# Substitutions in a minibinder against E2/UBC family protein E

The target was bacterial E2/UBC family protein E.

Target sequence: MEIIDKQFAALQQHFPLARRTPMSNGAVLVEIPEFDLPEGWSIAKGTVIFLLPPGYPSAQPDCFWLEPGPVRLVDGGAPTASNDANPVPGGEPRGTWFSWHLQSWNPNRDNMLTYVNVIAQRLNPAR

Starting binder sequence: NDDDVVPDVDIPEGAYVRFLRMRRHFLRDLAALRRALAENRAAGGTRESRAEVAAARFFYNTARRNAQNALRTLLRALQ

The two are predicted to dock like this:
Amino acid sequence: MEIIDKQFAALQQHFPLARRTPMSNGAVLVEIPEFDLPEGWSIAKGTVIFLLPPGYPSAQPDCFWLEPGPVRLVDGGAPTASNDANPVPGGEPRGTWFSWHLQSWNPNRDNMLTYVNVIAQRLNPAR
Amino acid sequence: NDDDVVPDVDIPEGAYVRFLRMRRHFLRDLAALRRALAENRAAGGTRESRAEVAAARFFYNTARRNAQNALRTLLRALQ
Repeated sequence: MEIIDKQFAALQQHFPLARRTPMSNGAVLVEIPEFDLPEGWSIAKGTVIFLLPPGYPSAQPDCFWLEPGPVRLVDGGAPTASNDANPVPGGEPRGTWFSWHLQSWNPNRDNMLTYVNVIAQRLNPAR
Repeated sequence: NDDDVVPDVDIPEGAYVRFLRMRRHFLRDLAALRRALAENRAAGGTRESRAEVAAARFFYNTARRNAQNALRTLLRALQ
């Protein structure tokens, strides 16, 4: 879709290694390798993974994954509202899934960078 | 004086259209989840059929939340 192309190009300006994979149901898998994590996580960098649902941007993204799993806090504890057994759709289990839900979404204003910023807010502080 | 003219309710077109789209996606993903669950029962819970249930459940939950959010937005526009 033209809007997805425009938004992904903007994402790549900030994350040049970002990639996307269309899915048969109309979703788009987005991966951002080498994503820096703040202190407190078991890894310093990871691949952030999220889905643009069918009907994006009218449909807002939900949840995300972080690779490589299992992702832990530095004390060995599991992150809040996370699970290592929930696969990225269309594949085997990958990384650690995070149950994270947007509080608001404006389809006419918000974009992939908006959602990446929401993910960054979940990841800082480590919990 | 326009005694019998019902004024158009000023609902933003985007909120109503968005809700209808999200409802359509929700119904499609609910049907897909039901199919995946039935196939998983028939297959006896193989790795592949469990993975298909997990994928369908993710999209169903995402679509459900989006429909709920779109409905909330529409209801706020109607107040």

All structures and binding effects described here were computed, and none was measured.

## His25Phe, Phe58Tyr and Asn66Phe

With His25Phe, Phe58Tyr and Asn66Phe, the first mutant ranked far worse than the starting design, which remained the template. In that design, His25 on binder helix 1 lay against target Pro54 and Gly55. On helix 2, Phe58 nestled against target Leu51, Trp65 and Pro89, while Asn66 hydrogen-bonded to the backbone of target Gln60. Phenylalanine cannot make that bond, a possible cause, but the mutant had no reliable pose to inspect.

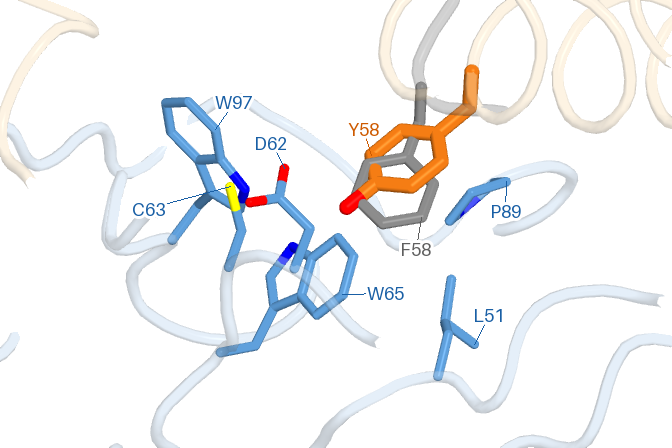
Phe58Tyr near target Leu51, Trp65 and Pro89, with the old side chain gray, the new one orange and target residues blue. Only one of the repeated predictions is pictured each time, with dashes for its possible hydrogen bonds; the text follows the consensus of the predictions, so the two can differ.

## Met22Leu, His25Tyr and Ala54Arg

Met22Leu, His25Tyr and Ala54Arg improved predicted binding, and this mutant became the template. On helix 1, Leu22 kept methionine's contacts with target Ser58 and Ala59, and Tyr25 stayed against target Pro54 and Gly55. On helix 2, Arg54 only grazed target Pro87, where alanine had packed. Elsewhere, binder Arg28 gained a hydrogen bond to the backbone of target Asn25. The less flexible leucine or broader tyrosine ring may have fitted better, but neither was tested alone.

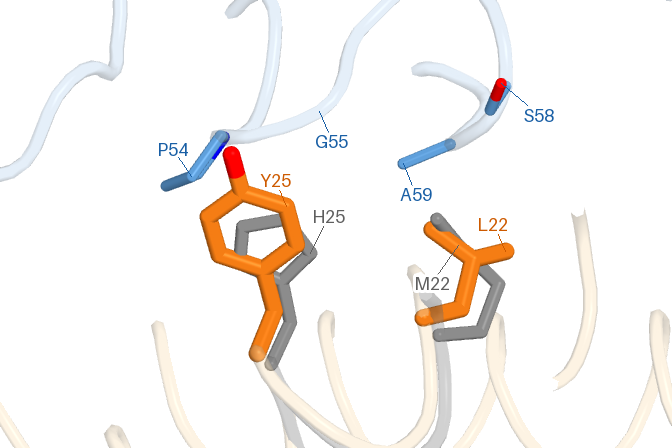
Met22Leu and His25Tyr beside target Pro54, Gly55, Ser58 and Ala59.

## Leu22Lys, Arg28Ile and Arg54Leu

Predicted binding was much weaker with Leu22Lys, Arg28Ile and Arg54Leu, so the template stood. No dependable pose emerged. Lysine may have put a charge where leucine had rested on target Ser58 and Ala59, and isoleucine could not replace the hydrogen bond from Arg28 on helix 1 to target Asn25.

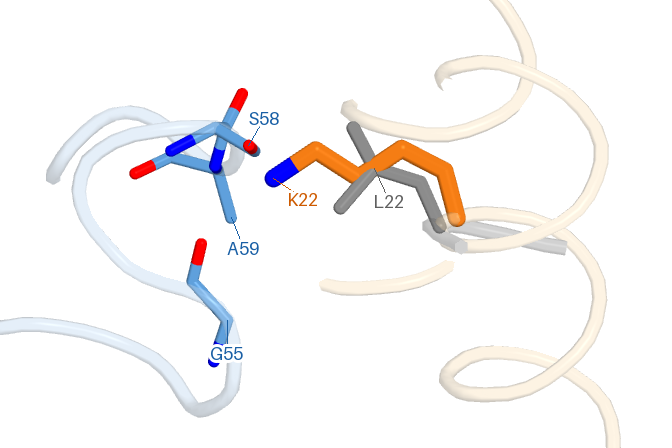
Leu22Lys overlaid on the template's pose, near target Gly55, Ser58 and Ala59.

## Arg28Lys, Phe58Ala and Asn66Tyr

The mutant carrying Arg28Lys, Phe58Ala and Asn66Tyr ranked far worse and was dropped. Its placement was uncertain, leaving several possible causes. Alanine removed the ring that had met target Leu51, Trp65 and Pro89. Bulky tyrosine and shorter lysine may also have disrupted the hydrogen bonds to target Gln60 and Asn25, respectively.

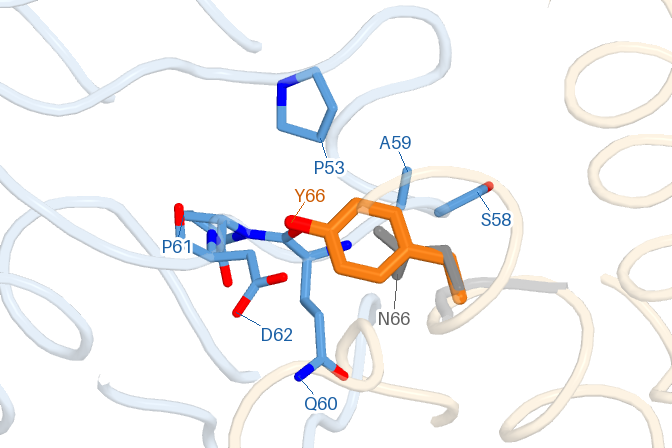
Asn66Tyr overlaid on the template's pose, near target Ala59 and Gln60.

## Arg47Pro and Thr62Ile

Arg47Pro and Thr62Ile, both on helix 2, left predicted binding essentially unchanged and were not kept. Proline gave up arginine's salt bridge to target Glu92, while Ile62 retained threonine's contact with target Pro53 and also reached Asp62. Either both effects were small or they offset each other.

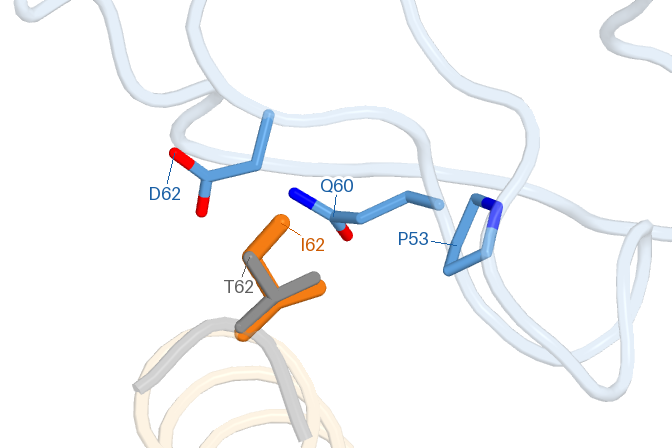
Thr62Ile beside target Pro53, Gln60 and Asp62.

## Phe59Met and Asn66Gln

Phe59Met with Asn66Gln greatly reduced predicted binding, and the template was retained. Phe59 on helix 2 had covered a largely nonpolar target patch of Met23, Asn25, Ala27, Leu51 and Pro89. Methionine lacks a flat ring, and glutamine's extra carbon may have displaced the amide that bonded to target Gln60. Without a credible pose, these remained inferences.

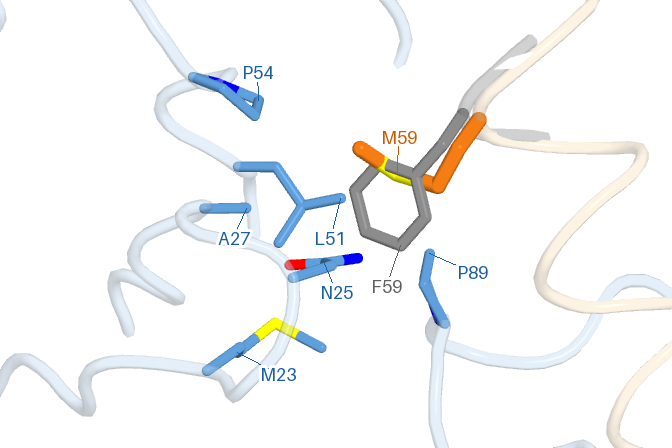
Phe59Met among target Met23, Asn25, Ala27, Leu51 and Pro89.

## Ala55His and Phe59Ala

Combining Ala55His and Phe59Ala gave a mutant that ranked far worse and was discarded. It could not be placed reliably. Ala55 on helix 2 had sat against target Pro89, perhaps with too little room for histidine, and trimming Phe59 probably uncovered the patch around target Met23 and Leu51.

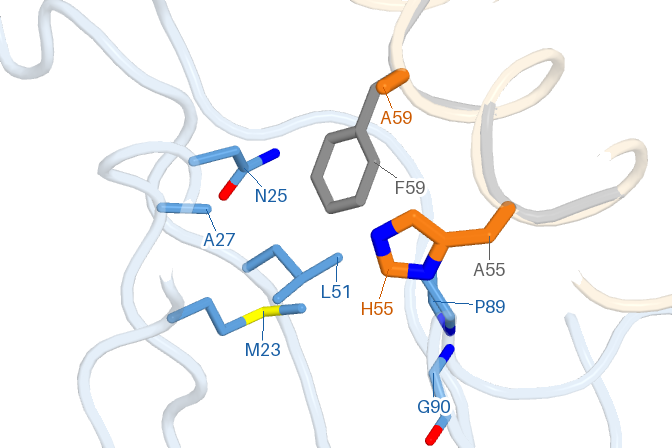
Phe59Ala and Ala55His overlaid on the template's pose, near target Met23, Leu51 and Pro89.

## Phe58Tyr and Arg65Val

After Phe58Tyr and Arg65Val, predicted binding was weaker, and neither was adopted. Tyr58 preserved the ring's contacts with target Leu51, Trp65 and Pro89 and added Cys63. Val65 on helix 2, however, lost arginine's salt bridge to target Asp62 and its packing against His101. That loss seemed the likelier cause, although burying tyrosine's hydroxyl may also have carried a cost.

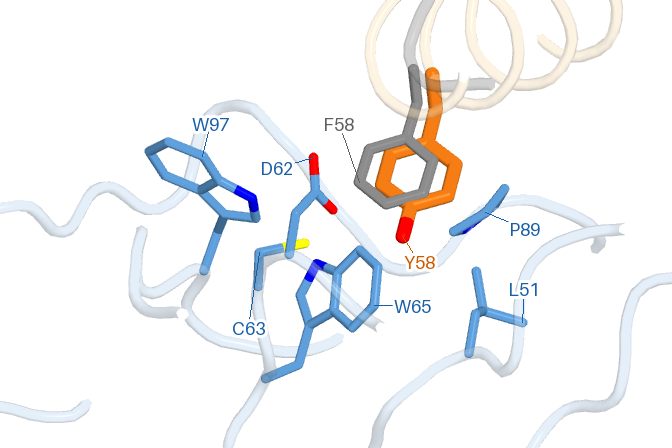
Phe58Tyr beside target Leu51, Cys63, Trp65 and Pro89.

## Arg18Phe, Arg28Leu and Arg65Ala

Arg18Phe, Arg28Leu and Arg65Ala sharply reduced predicted binding and were set aside. In the template, Arg18 on helix 1 hydrogen-bonded to the backbone of target Ser58 and leaned on Pro107. Nonpolar side chains could supply neither that bond nor the polar links to target Asn25 and Asp62, which may explain why no convincing pose formed.

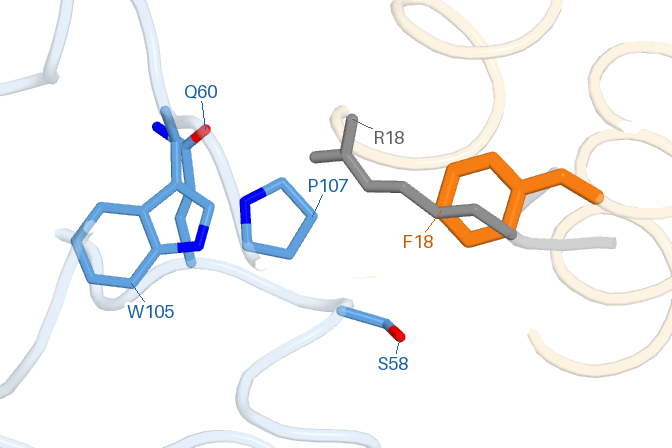
Arg18Phe overlaid on the template's pose, near target Ser58 and Pro107.

## Leu22Thr and Arg65Tyr

The Leu22Thr and Arg65Tyr mutant ranked far worse, leaving the template in place. The smaller Thr22 touched target Ala59 but no longer Ser58. Tyr65 lay against target Asp62 and His101 without arginine's salt bridge, suggesting that filling this space did not make up for the missing charge.

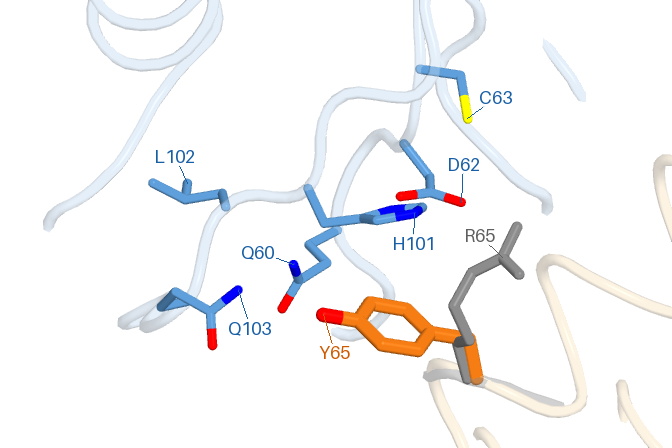
Arg65Tyr beside target Asp62 and His101.

## Leu22Met and Asn66Gln

Predicted binding was far weaker with Leu22Met and Asn66Gln, and both were dropped. The binder shifted: Met22 made no lasting contact, and Gln66 touched target Gln60 without the backbone hydrogen bond. Binder Tyr25 and Arg28 found new contacts, but Arg18 lost target Ser58 and Pro107, and binder Arg21 lost its bond to Ser58. Because Met22 had packed normally in the starting design, glutamine was the more plausible cause.

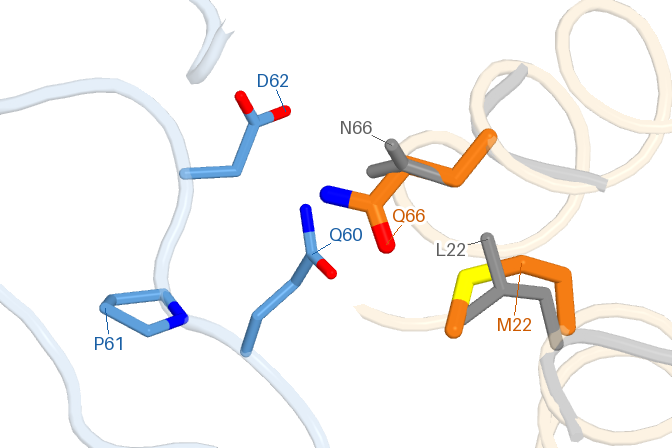
Asn66Gln and Leu22Met with target Gln60, Pro61 and Asp62, the template overlaid on the mutant's pose.

## Tyr25Ile and Phe58Leu

Tyr25Ile and Phe58Leu produced a mutant that ranked far worse and was not kept. Its pose was unresolved. Both substitutions replaced rings with branched nonpolar side chains, so hydrophobicity alone was apparently insufficient against target Pro54 and Gly55, the patch around Trp65, or both.

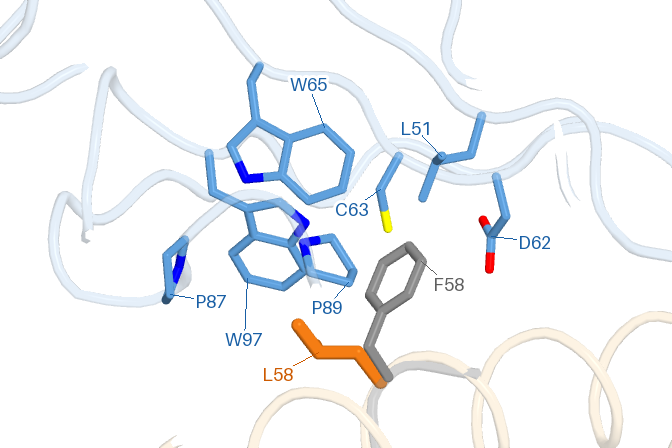
Phe58Leu overlaid on the template's pose, near target Leu51, Trp65 and Pro89.

## Ala51Arg and Tyr60Leu

With Ala51Arg and Tyr60Leu on helix 2, predicted binding was about the same, and the template stayed. Unlike alanine, Arg51 reached the target, lying along Gly90 and Gly91 and forming a salt bridge with Glu92. Binder position 60 made no stable contact before or after. Binder Glu13 and Thr62 gained hydrogen bonds to target Ser58 and Asp62, respectively, while binder Arg21 lost its bond to Ser58 and Arg65 its packing against target His101. Gains and losses may have balanced.

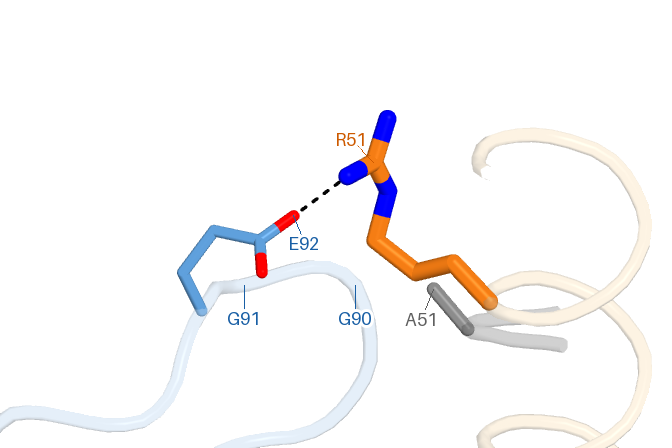
Ala51Arg beside target Gly90, Gly91 and Glu92.

## Val6Ile and Asn69Glu

The mutant with Val6Ile and Asn69Glu ranked better and became the template. Asn69 on helix 2 had only brushed target Gln60, whereas Glu69 hydrogen-bonded to the backbone of target Trp105, a role suited to a longer side chain ending in a carboxylate. Binder Phe59 also gained contact with target Pro54, and binder Thr62 touched and hydrogen-bonded to target Asp62. Position 6, in the binder's N-terminal loop, made no persistent contact either way, so Glu69 was the likelier contributor, though not isolated.

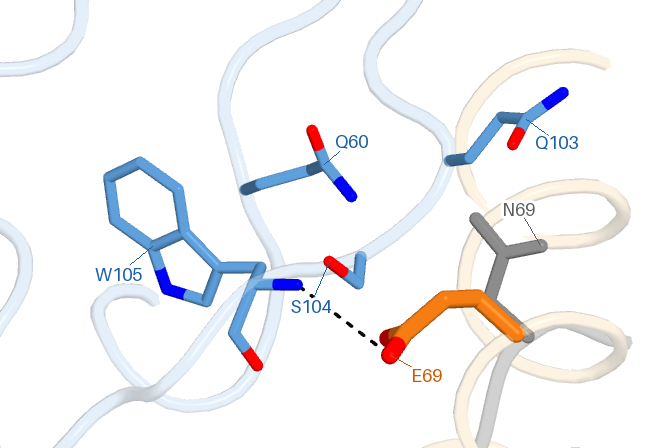
Asn69Glu near target Gln60, Ser104 and Trp105.

## Arg47Met, Ala55Glu and Phe59Tyr

Arg47Met, Ala55Glu and Phe59Tyr made predicted binding much weaker and were discarded. The mutant had no trustworthy pose. Methionine could not keep the salt bridge to target Glu92, while glutamate's charge and tyrosine's hydroxyl may have been poorly accommodated around nonpolar target Pro89 and Leu51.

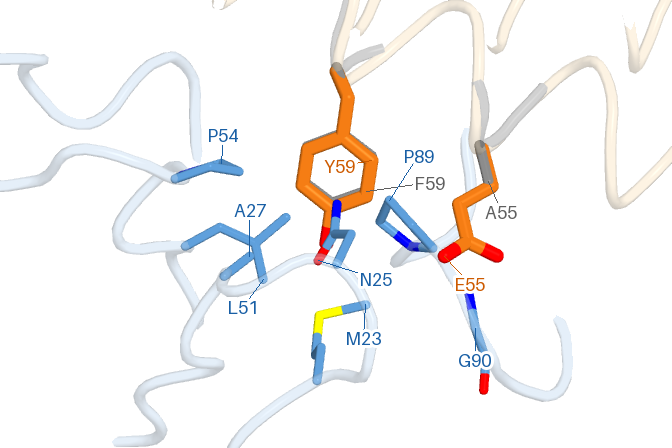
Phe59Tyr and Ala55Glu overlaid on the template's pose, near target Met23, Leu51 and Pro89.

## Leu22Val, Arg28Val and Arg65Asp

Carrying Leu22Val, Arg28Val and Arg65Asp, this mutant ranked far worse, and the template held. No clear binding arrangement emerged. Val22 had less reach toward target Ser58 and Ala59, and Val28 lacked a side-chain donor for target Asn25. Asp65 probably turned attraction to target Asp62 into repulsion.

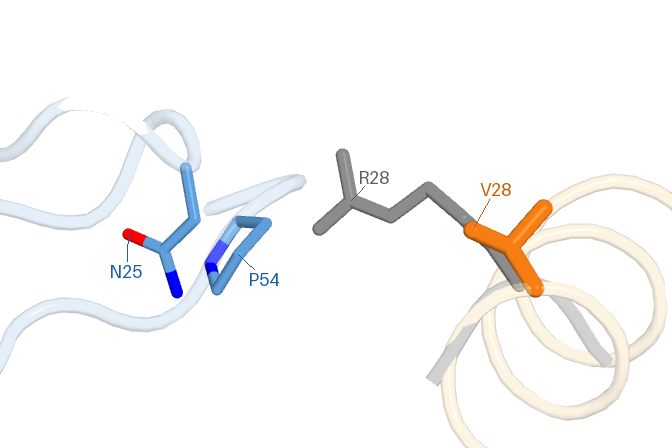
Arg28Val overlaid on the template's pose, near target Asn25 and Pro54.

## Arg21Asn, Arg47Gln and Glu69Lys

Predicted binding was reduced by Arg21Asn, Arg47Gln and Glu69Lys, so none was carried forward. Asn21 on helix 1 lost a marginal contact with target Ser58, and Gln47 lost the salt bridge to target Glu92. Lys69 rested on target Gln60 instead of bonding to Trp105. Binder Arg18 gained packing against Ser58, but Phe59 and Thr62 lost their contacts with target Pro54 and Asp62, respectively. The lost polar links plausibly outweighed the new packing.

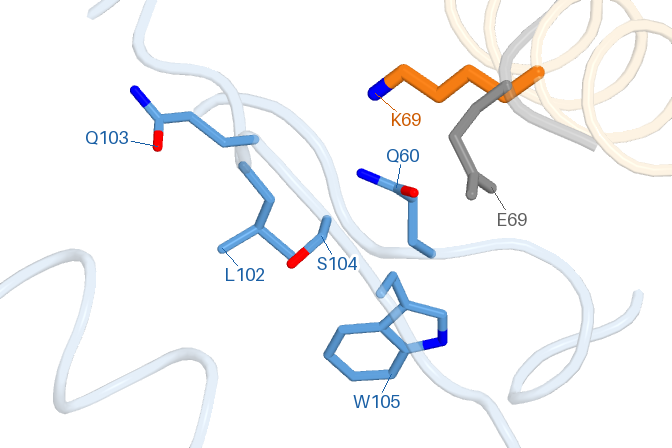
Glu69Lys near target Gln60, Ser104 and Trp105.

## Ile11Thr and Ala51Arg

Ile11Thr with Ala51Arg gave stronger predicted binding, and both entered the template. Where alanine had made no stable contact, Arg51 again met target Gly90 and paired with Glu92. Binder loop position 11 had no lasting contact before or after, but nearby Ile6 now touched target Pro57 and Pro107, and the backbone of binder Pro7 hydrogen-bonded to target Asn108. Binder Phe59 lost target Pro54. Since Ala51Arg had brought no net gain alongside Tyr60Leu, the loop contacts may have mattered, but neither substitution could be credited alone.

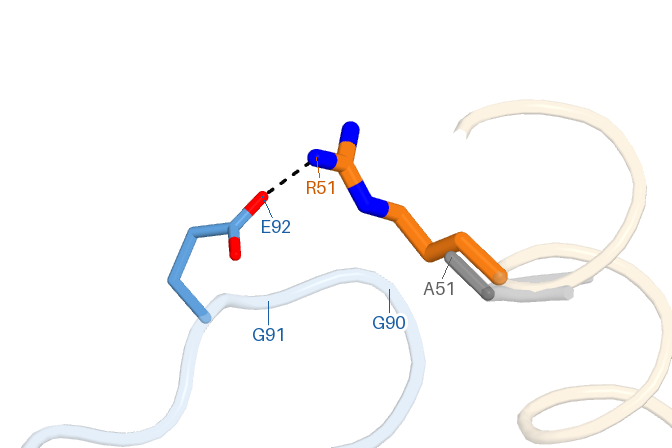
Ala51Arg near target Gly90, Gly91 and Glu92.

## The resulting design

The Ile11Thr and Ala51Arg mutant was the best overall and ranked far better than the starting design. It carried Val6Ile, Ile11Thr, Met22Leu, His25Tyr, Ala51Arg, Ala54Arg and Asn69Glu, and its interface was predicted with confidence.

Final binder sequence: NDDDVIPDVDTPEGAYVRFLRLRRYFLRDLAALRRALAENRAAGGTRESRREVRAARFFYNTARRNAQEALRTLLRALQ

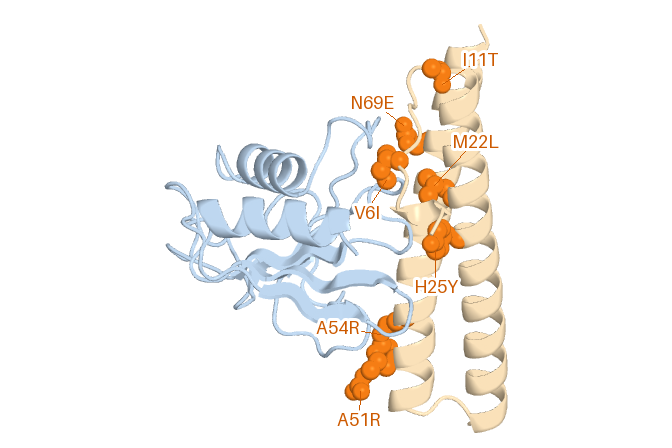
The whole final complex, with the target pale blue, the binder pale orange and side chains that differ from the start as orange spheres.

## What this target wanted from a binder

Because substitutions always came in groups, preferences at single positions were inferred. On helix 2, the predictions favored phenylalanines at 58 and 59 against the nonpolar surface around target Met23, Leu51, Trp65 and Pro89, with a small alanine at 55. On helix 1, they favored leucine at 22 against target Ser58 and Ala59, and tyrosine at 25 over target Pro54 and Gly55.

Around this core, they favored polar side chains of suitable reach. Binder Arg18, Arg28 and Asn66 bonded to the target backbone at Ser58, Asn25 and Gln60, respectively. Binder Arg65 paired with target Asp62, and binder Arg47 and Arg51 with target Glu92, although Arg47 appeared more dispensable. Glutamate was favored at 69, though in the final model it lay against target Ser104 instead of bonding to Trp105. The binder's N-terminal loop extended the interface toward target Pro107, Asn108 and Arg109.

The predictions disfavored mutants that removed the rings at binder positions 25, 58 or 59, enlarged Ala55 or Asn66, put short or charged side chains at 22, or replaced the arginines at 18, 28 or 65.